# Substitutions in a nanobody designed against an FeS assembly SUF system protein

The target was a bacterial FeS assembly SUF system protein.

Target sequence: MEPLRRRFPLGAATGEGGEVAPTPAAPPHPGGGPPGTCAPACEPLRQRVIAALHTVHDPELPADLVELGLVYRLDVEAGGQVAIAMTLTAPGCPVAQTFPGEVEQTVRQVAGVTEAKVTLVWDPPWGPDRMSQVARLQVGML

Starting nanobody, numbered sequentially along the chain: QVQLVESGGGLVQAGGSLRLSCAASGSISSFNVLGWYRQAPGKQRELVAAINRKGGILYADSVKGRFTLSRDNAKNTVYLQMNSLKPEDTAVYYCNVIQGGHYWGQGTQVTVSS

Predicted structure:
Amino acid sequence: MEPLRRRFPLGAATGEGGEVAPTPAAPPHPGGGPPGTCAPACEPLRQRVIAALHTVHDPELPADLVELGLVYRLDVEAGGQVAIAMTLTAPGCPVAQTFPGEVEQTVRQVAGVTEAKVTLVWDPPWGPDRMSQVARLQVGML
Amino acid sequence: QVQLVESGGGLVQAGGSLRLSCAASGSISSFNVLGWYRQAPGKQRELVAAINRKGGILYADSVKGRFTLSRDNAKNTVYLQMNSLKPEDTAVYYCNVIQGGHYWGQGTQVTVSS
Repeated sequence: MEPLRRRFPLGAATGEGGEVAPTPAAPPHPGGGPPGTCAPACEPLRQRVIAALHTVHDPELPADLVELGLVYRLDVEAGGQVAIAMTLTAPGCPVAQTFPGEVEQTVRQVAGVTEAKVTLVWDPPWGPDRMSQVARLQVGML
Repeated sequence: QVQLVESGGGLVQAGGSLRLSCAASGSISSFNVLGWYRQAPGKQRELVAAINRKGGILYADSVKGRFTLSRDNAKNTVYLQMNSLKPEDTAVYYCNVIQGGHYWGQGTQVTVSS
């Protein structure tokens, strides 16, 4: 994995208060999916979590969170603890207060997940350059 | 709930052709994205080809120029014409619809022998 030297400054609050906000990696993660920590033993669980995240859609765009590049970091531990840093396509979105809970609930239902925590981050701001080609197709940019 | 049924898979020699079909339970003209993914043993499921409601088409680089995605709205069927098949095309091929989420068929096996 690349070093974390390119991560954006810490400024996002966590749901637990005082936790370090994850910094998105500038380069795409090899093999698809969001960057983050996962020992090799966790990889099957990580893939199930990514599949679950694909079922969750942005409130305004007809594409899922992963394809839109809204998931900045996904950390999976061997004990089934999952931490997600994500953003929304628009600052000040009225669902910002409830959407992390929806994502947490979706991830918590994944077999092997014992704990799920979602943190909204706003830096760096999301832009269309983070979208996958599938997302671009879904939203009509292709 | 969208139901998808793939057909047309099988065993074919390298250089040969197959046409995969996917019958959908709803009107395919209303779906956001229609397409095909594939999964080879030991690999992650990958996009093969997809088309959006406006006719925009995306192909994986590995199949571009060899595979053609098409649809027949009257039959609620999406097709993948696969030409110039190679052993590395061997995989289970899944029909996929994106409409509020991903919907998947059961998969059809394609095996390309050398």

All structures and binding changes were predicted computationally, and none was confirmed by measurement.

## 1. N52S/G101K

The verdict on N52S/G101K was reduced predicted binding. In the starting binder, Asn52 of CDR2 lay against target Leu137 and hydrogen-bonded to its backbone, while Gly101 of CDR3 grazed target His57. The variant could not be placed reliably. Serine may be too short to keep the bond, but the lysine could also have been responsible. The starting design remained the running best.

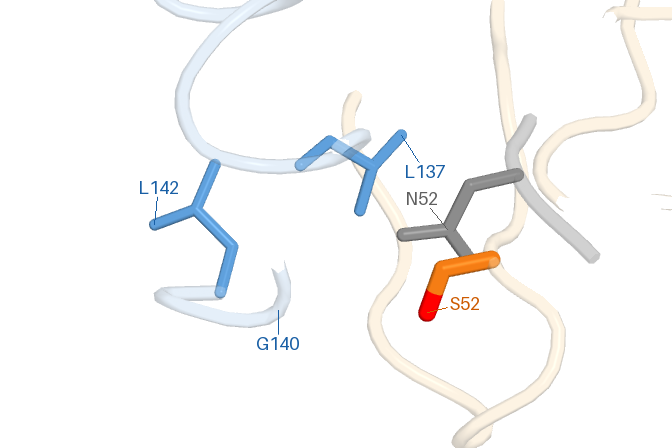
N52S is shown with the old side chain in gray, the new one in orange, and target Leu137, Gly140 and Leu142 in blue. Here and below, any dashes link polar atoms that lie close in one sampled model; the discussion ignores those that don't recur across predictions.

## 2. L58Y

With L58Y, the predicted hold of the binder on the target tightened. In CDR2, Leu58 had contacted target Gln133 and Val134, whereas tyrosine contacted only Gln133. The binder shifted: its Gly100 lost a backbone hydrogen bond to target His57, while its His102 settled against target His54 and hydrogen-bonded to Glu67. The benefit may therefore have arisen partly in CDR3. L58Y was carried forward.

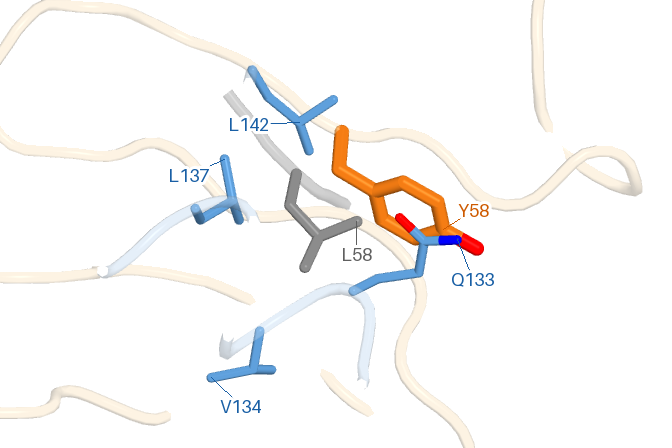
L58Y is shown beside target Gln133, Val134, Leu137 and Leu142.

## 3. A50D/G100Y

For A50D/G100Y, computed binding was far weaker than that of the running best. Binder Ala50 (CDR2) had brushed target Leu137, and binder Gly100 had skimmed target His54, Thr55 and His57. No dependable arrangement emerged for the variant. A carboxylate beside a hydrophobic leucine, or a ring in place of flexible glycine, could have disrupted the fit. Neither substitution was kept.

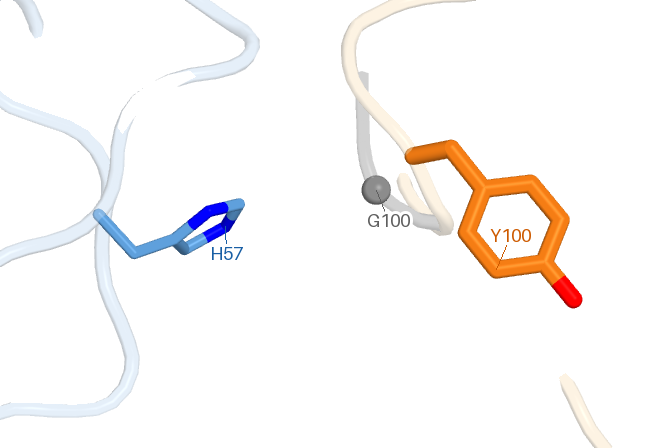
G100Y is shown near target His57, with the variant laid onto the earlier design's pose.

## 4. Y58A/G100R

In the predictions, Y58A/G100R appeared to boost binding. Binder Ala58 kept the contact with target Gln133 and added Leu137, and the backbone of binder Arg100 regained the hydrogen bond to target His57. As the binder repositioned, its framework Gln44 reached target Gly32 and its Asn52 bonded to the backbone of target Leu142. The two contributions could not be separated, and both substitutions were retained.

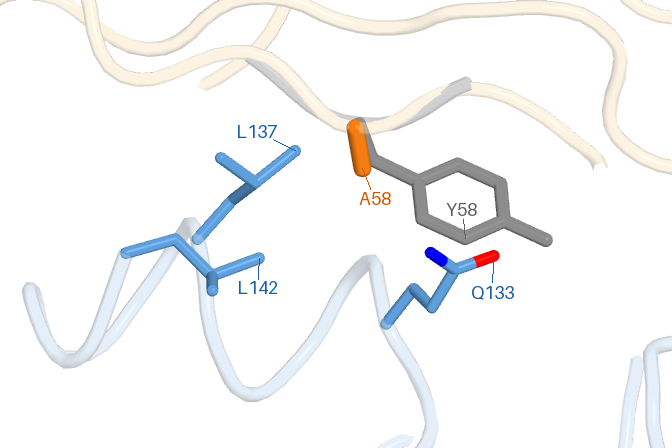
Y58A is shown with target Gln133, Leu137 and Leu142, with the old binder laid onto the new pose.

## 5. A58K

Modeling suggested that A58K greatly loosened binding relative to the running best. Binder Ala58 had rested against target Gln133 and Leu137, and the lysine variant had no reliable placement. Because tyrosine had fitted here, size alone seemed a less likely cause than a charge close to a nonpolar surface. Ala58 stayed.

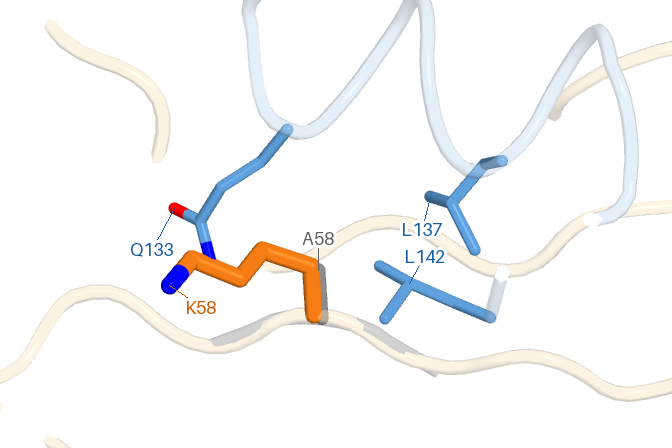
A58K is shown on the earlier design's pose, near target Gln133, Leu137 and Leu142.

## 6. G101F

The binder bearing G101F outperformed the running best in predicted binding. Its Gly101 had only grazed target His54. Phe101 lay against the target loop from Glu19 to Pro22, as well as Thr55 and His57, and its backbone hydrogen-bonded to Glu19. The ring plausibly bridged these two target segments, outweighing the contact between binder Ala58 and target Leu137 that was lost as the binder moved. G101F was carried forward.

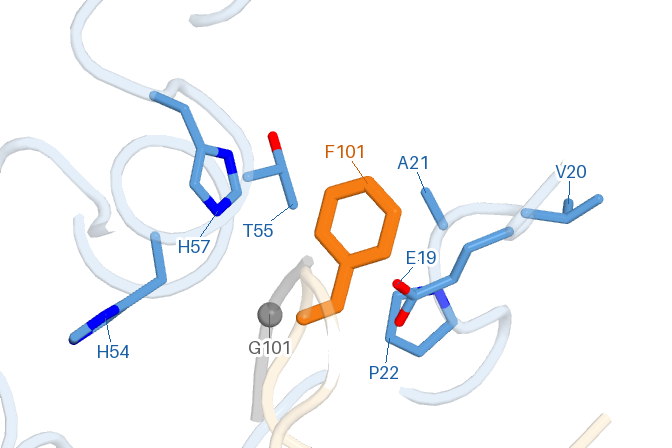
G101F is shown with target Glu19 to Pro22, His54, Thr55 and His57, with the old binder laid onto the new pose.

## 7. F101Y

The verdict on F101Y was essentially unchanged predicted binding. Binder Tyr101 kept target Thr55 and His57 and reached Pro9, but gave up the stretch from Glu19 to Pro22, including the hydrogen bond. This suggested that the contacts shared by both rings mattered most, or that the new one offset the losses. Phe101 was retained.

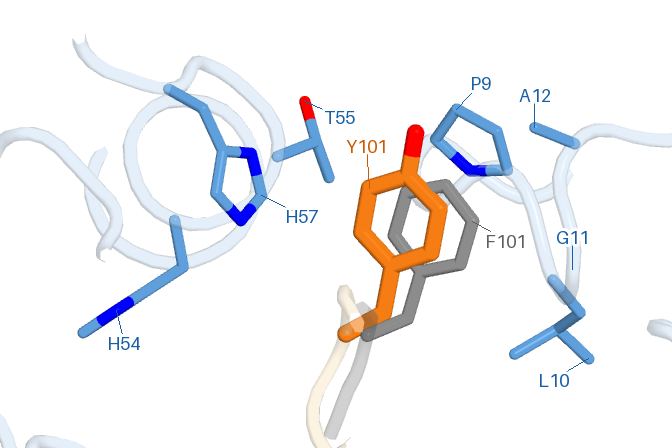
F101Y is shown with target Pro9 to Ala12, His54, Thr55 and His57, with the old binder laid onto the new pose.

## 8. A58S/F101W

With A58S/F101W, the modeled hold on the target loosened. Binder Ser58 made only glancing contact with target Gln133, Leu137 and Leu142. Binder Trp101 kept target Pro22, Thr55 and His57 but lost Glu19 to Ala21. Binder Arg45 also left target Pro27, and binder Arg100 no longer rested against target His57. The larger ring may have fitted less well, although the polar serine could have contributed. Both were discarded.

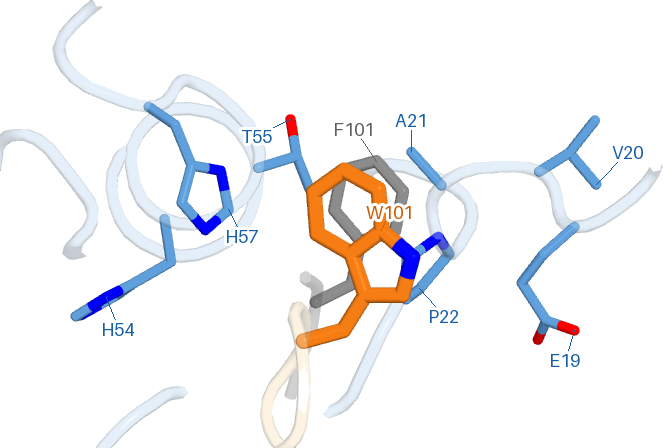
F101W is shown with target Glu19 to Pro22, His54, Thr55 and His57.

## 9. Y103F

For Y103F, computed binding was on par with that of the running best. In CDR3, Tyr103 had contacted target Glu19 and Pro22 and hydrogen-bonded to Glu19. Phenylalanine, which lacks the hydroxyl, kept both contacts without the bond, implying that the bond added little net benefit. Tyr103 stayed.

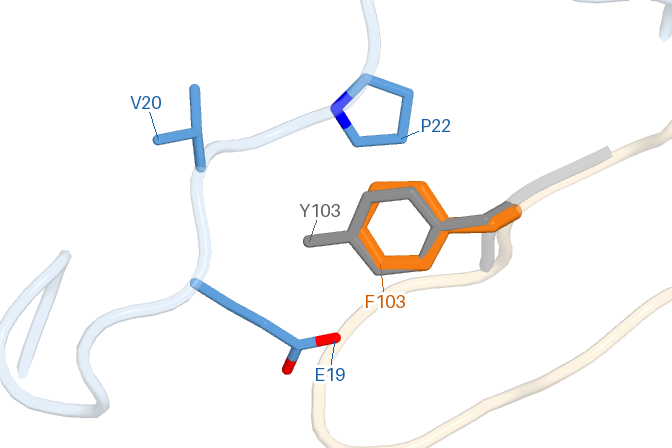
Y103F is shown beside target Glu19, Val20 and Pro22.

## 10. N32D

In the calculations, N32D appeared to be neutral. Asn32 of CDR1 had bonded to the backbone of target Gln138 in the starting design, but by this round it made no persistent contact, and neither did aspartate. A new main-chain hydrogen bond between binder Arg45 and target Gly31 brought no evident advantage. The substitution was not adopted.

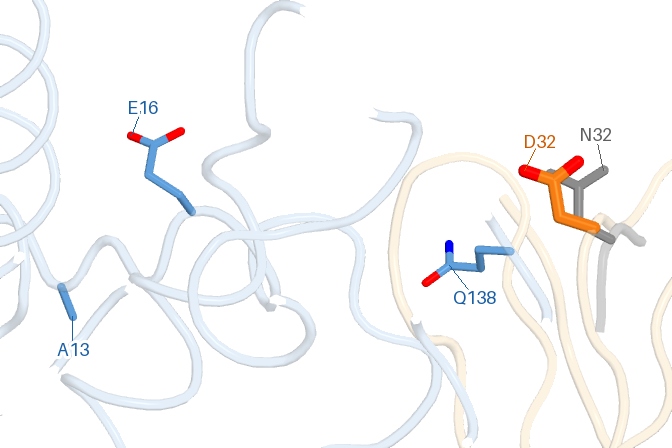
N32D is shown with target Ala13, Glu16 and Gln138.

## 11. A58Y/Y103H

The modeled complex suggested that A58Y/Y103H tightened binding relative to the running best. Binder Tyr58 contacted target Gln133, as alanine had. Binder His103 kept a hydrogen bond to target Glu19 but no longer lay against Glu19 or Pro22, and binder Arg45 lost target Pro27. These contacts did not explain the gain, and neither substitution could be credited alone. Both were carried forward.

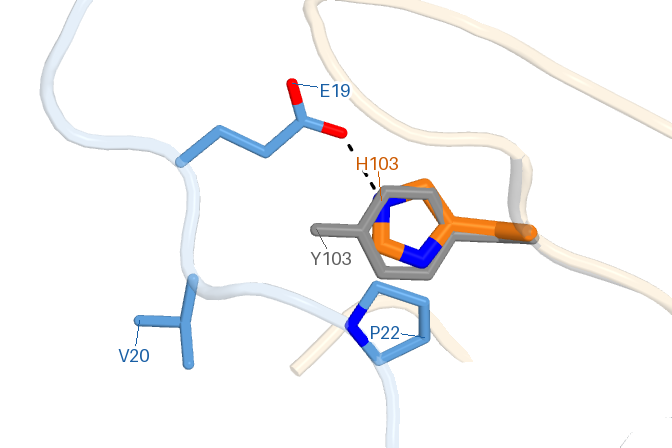
Y103H is shown beside target Glu19, Val20 and Pro22.

## 12. Q99L

The binder bearing Q99L was predicted to perform like the running best. Glutamine and leucine at this CDR3 position both leaned against target Glu19, so the contact apparently did not require a polar amide. Gln99 was retained.

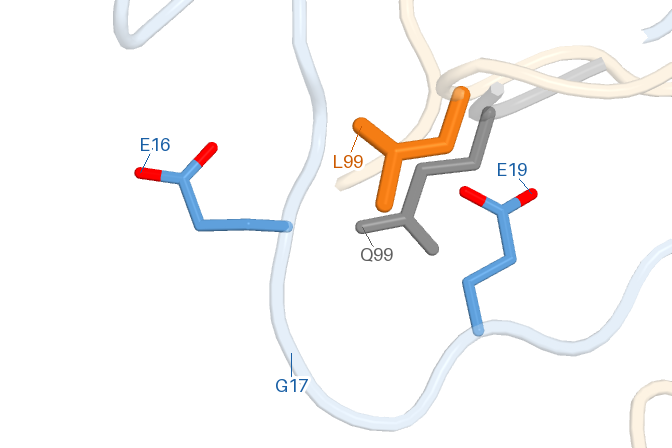
Q99L is shown near target Glu16, Gly17 and Glu19.

## 13. N52F/Q99R

The verdict on N52F/Q99R was sharply reduced predicted binding. Binder Asn52 had hydrogen-bonded to the backbone of target Leu137, and binder Gln99 had contacted target Glu19. The variant could not be positioned with confidence. Phenylalanine adds bulk and has no side-chain group to make that bond, which offered a plausible cause, though an effect of the arginine was not excluded. Neither was kept.

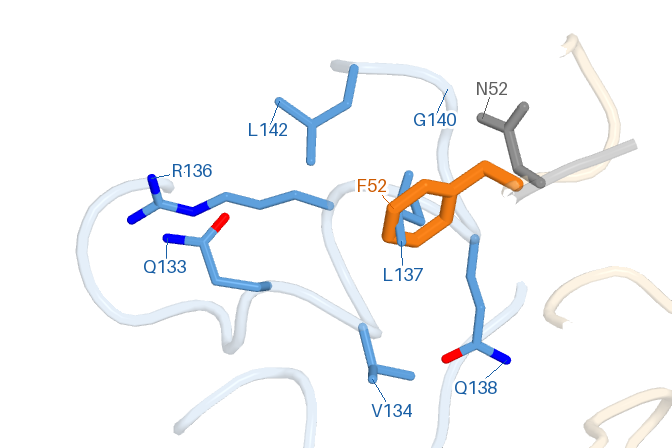
N52F is shown on the earlier design's pose, among target residues including Gln133, Val134, Leu137 and Gln138.

## 14. R53Y/R100M

With R53Y/R100M, the predicted hold on the target weakened. Arg53 of CDR2 had no lasting contact, and tyrosine merely brushed target Leu137, Gln138 and Gly140. Binder Met100, like arginine, lay against target His57 and made backbone hydrogen bonds to Glu19 and His57. The contacts left the decline unexplained, although removing two positive charges might have lessened attraction to acidic target residues. Both arginines stayed.

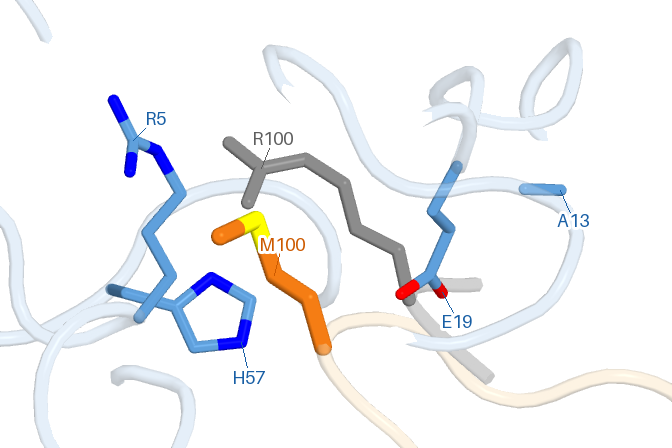
R100M is shown with target Arg5, Ala13, Glu19 and His57.

## 15. F101W/H102Y

For F101W/H102Y, computed binding was much weaker than that of the running best. Binder Trp101 kept most of the phenylalanine's contacts but lost target Val20 and the backbone bond to Glu19. Binder Tyr102 still hydrogen-bonded to target Glu67, but lay against His29 and Glu67 instead of His54. Binder Gln44 also lost target Gly31 and Gly32. Enlarging two adjacent rings may have crowded CDR3, and both substitutions were discarded.

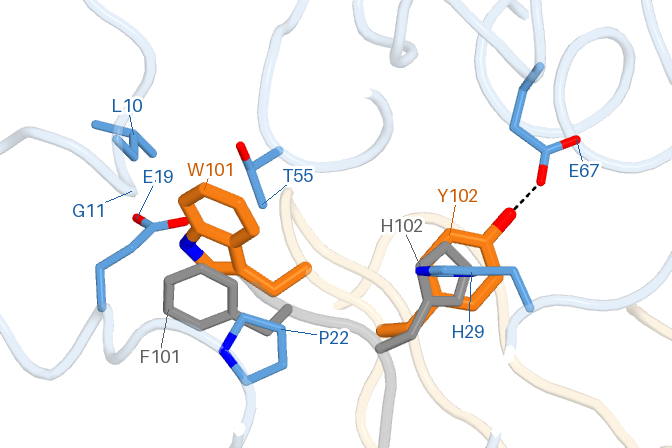
F101W/H102Y is shown with target residues including Glu19, Pro22, His29, Thr55 and Glu67.

## Final design and the target's preferences

The overall best design came from round 11 and carried L58Y/G100R/G101F/Y103H. Its predicted binding was far better than that of the starting design, and its interface was modeled with moderate confidence.

Final sequence: QVQLVESGGGLVQAGGSLRLSCAASGSISSFNVLGWYRQAPGKQRELVAAINRKGGIYYADSVKGRFTLSRDNAKNTVYLQMNSLKPEDTAVYYCNVIQRFHHWGQGTQVTVSS

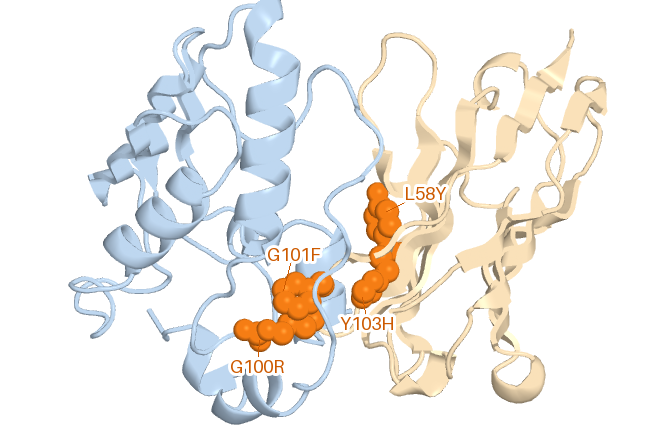
The final complex is shown with the target in pale blue, the binder in pale orange, and side chains that differ from the start as orange spheres.

The predictions favored a binder that engaged two regions. In the first, CDR3 joined the target loop at Glu19 to the surface around His54, Thr55 and His57. Binder position 101 did best with a single aromatic ring, either phenylalanine or tyrosine. Around it, the favored design had Arg100 bonding through its backbone to target Glu19 and His57, His102 bonding to target Glu67, and His103 bonding to target Glu19. Position 99 accepted glutamine or leucine.

In the second region, binder Val33, Leu47 and Ile98, which were never varied, presented nonpolar side chains to the target helix spanning Gln133 to Gln138. Here the predictions favored keeping the small amide of binder Asn52 for its bond to the backbone of target Leu137, together with an uncharged residue at binder position 58, tyrosine or alanine depending on the other substitutions.

The clearest feature to avoid was lysine at binder position 58. Replacing Asn52, placing tryptophan at 101, A50D/G100Y and R53Y/R100M were also disfavored, although that evidence came only from paired substitutions.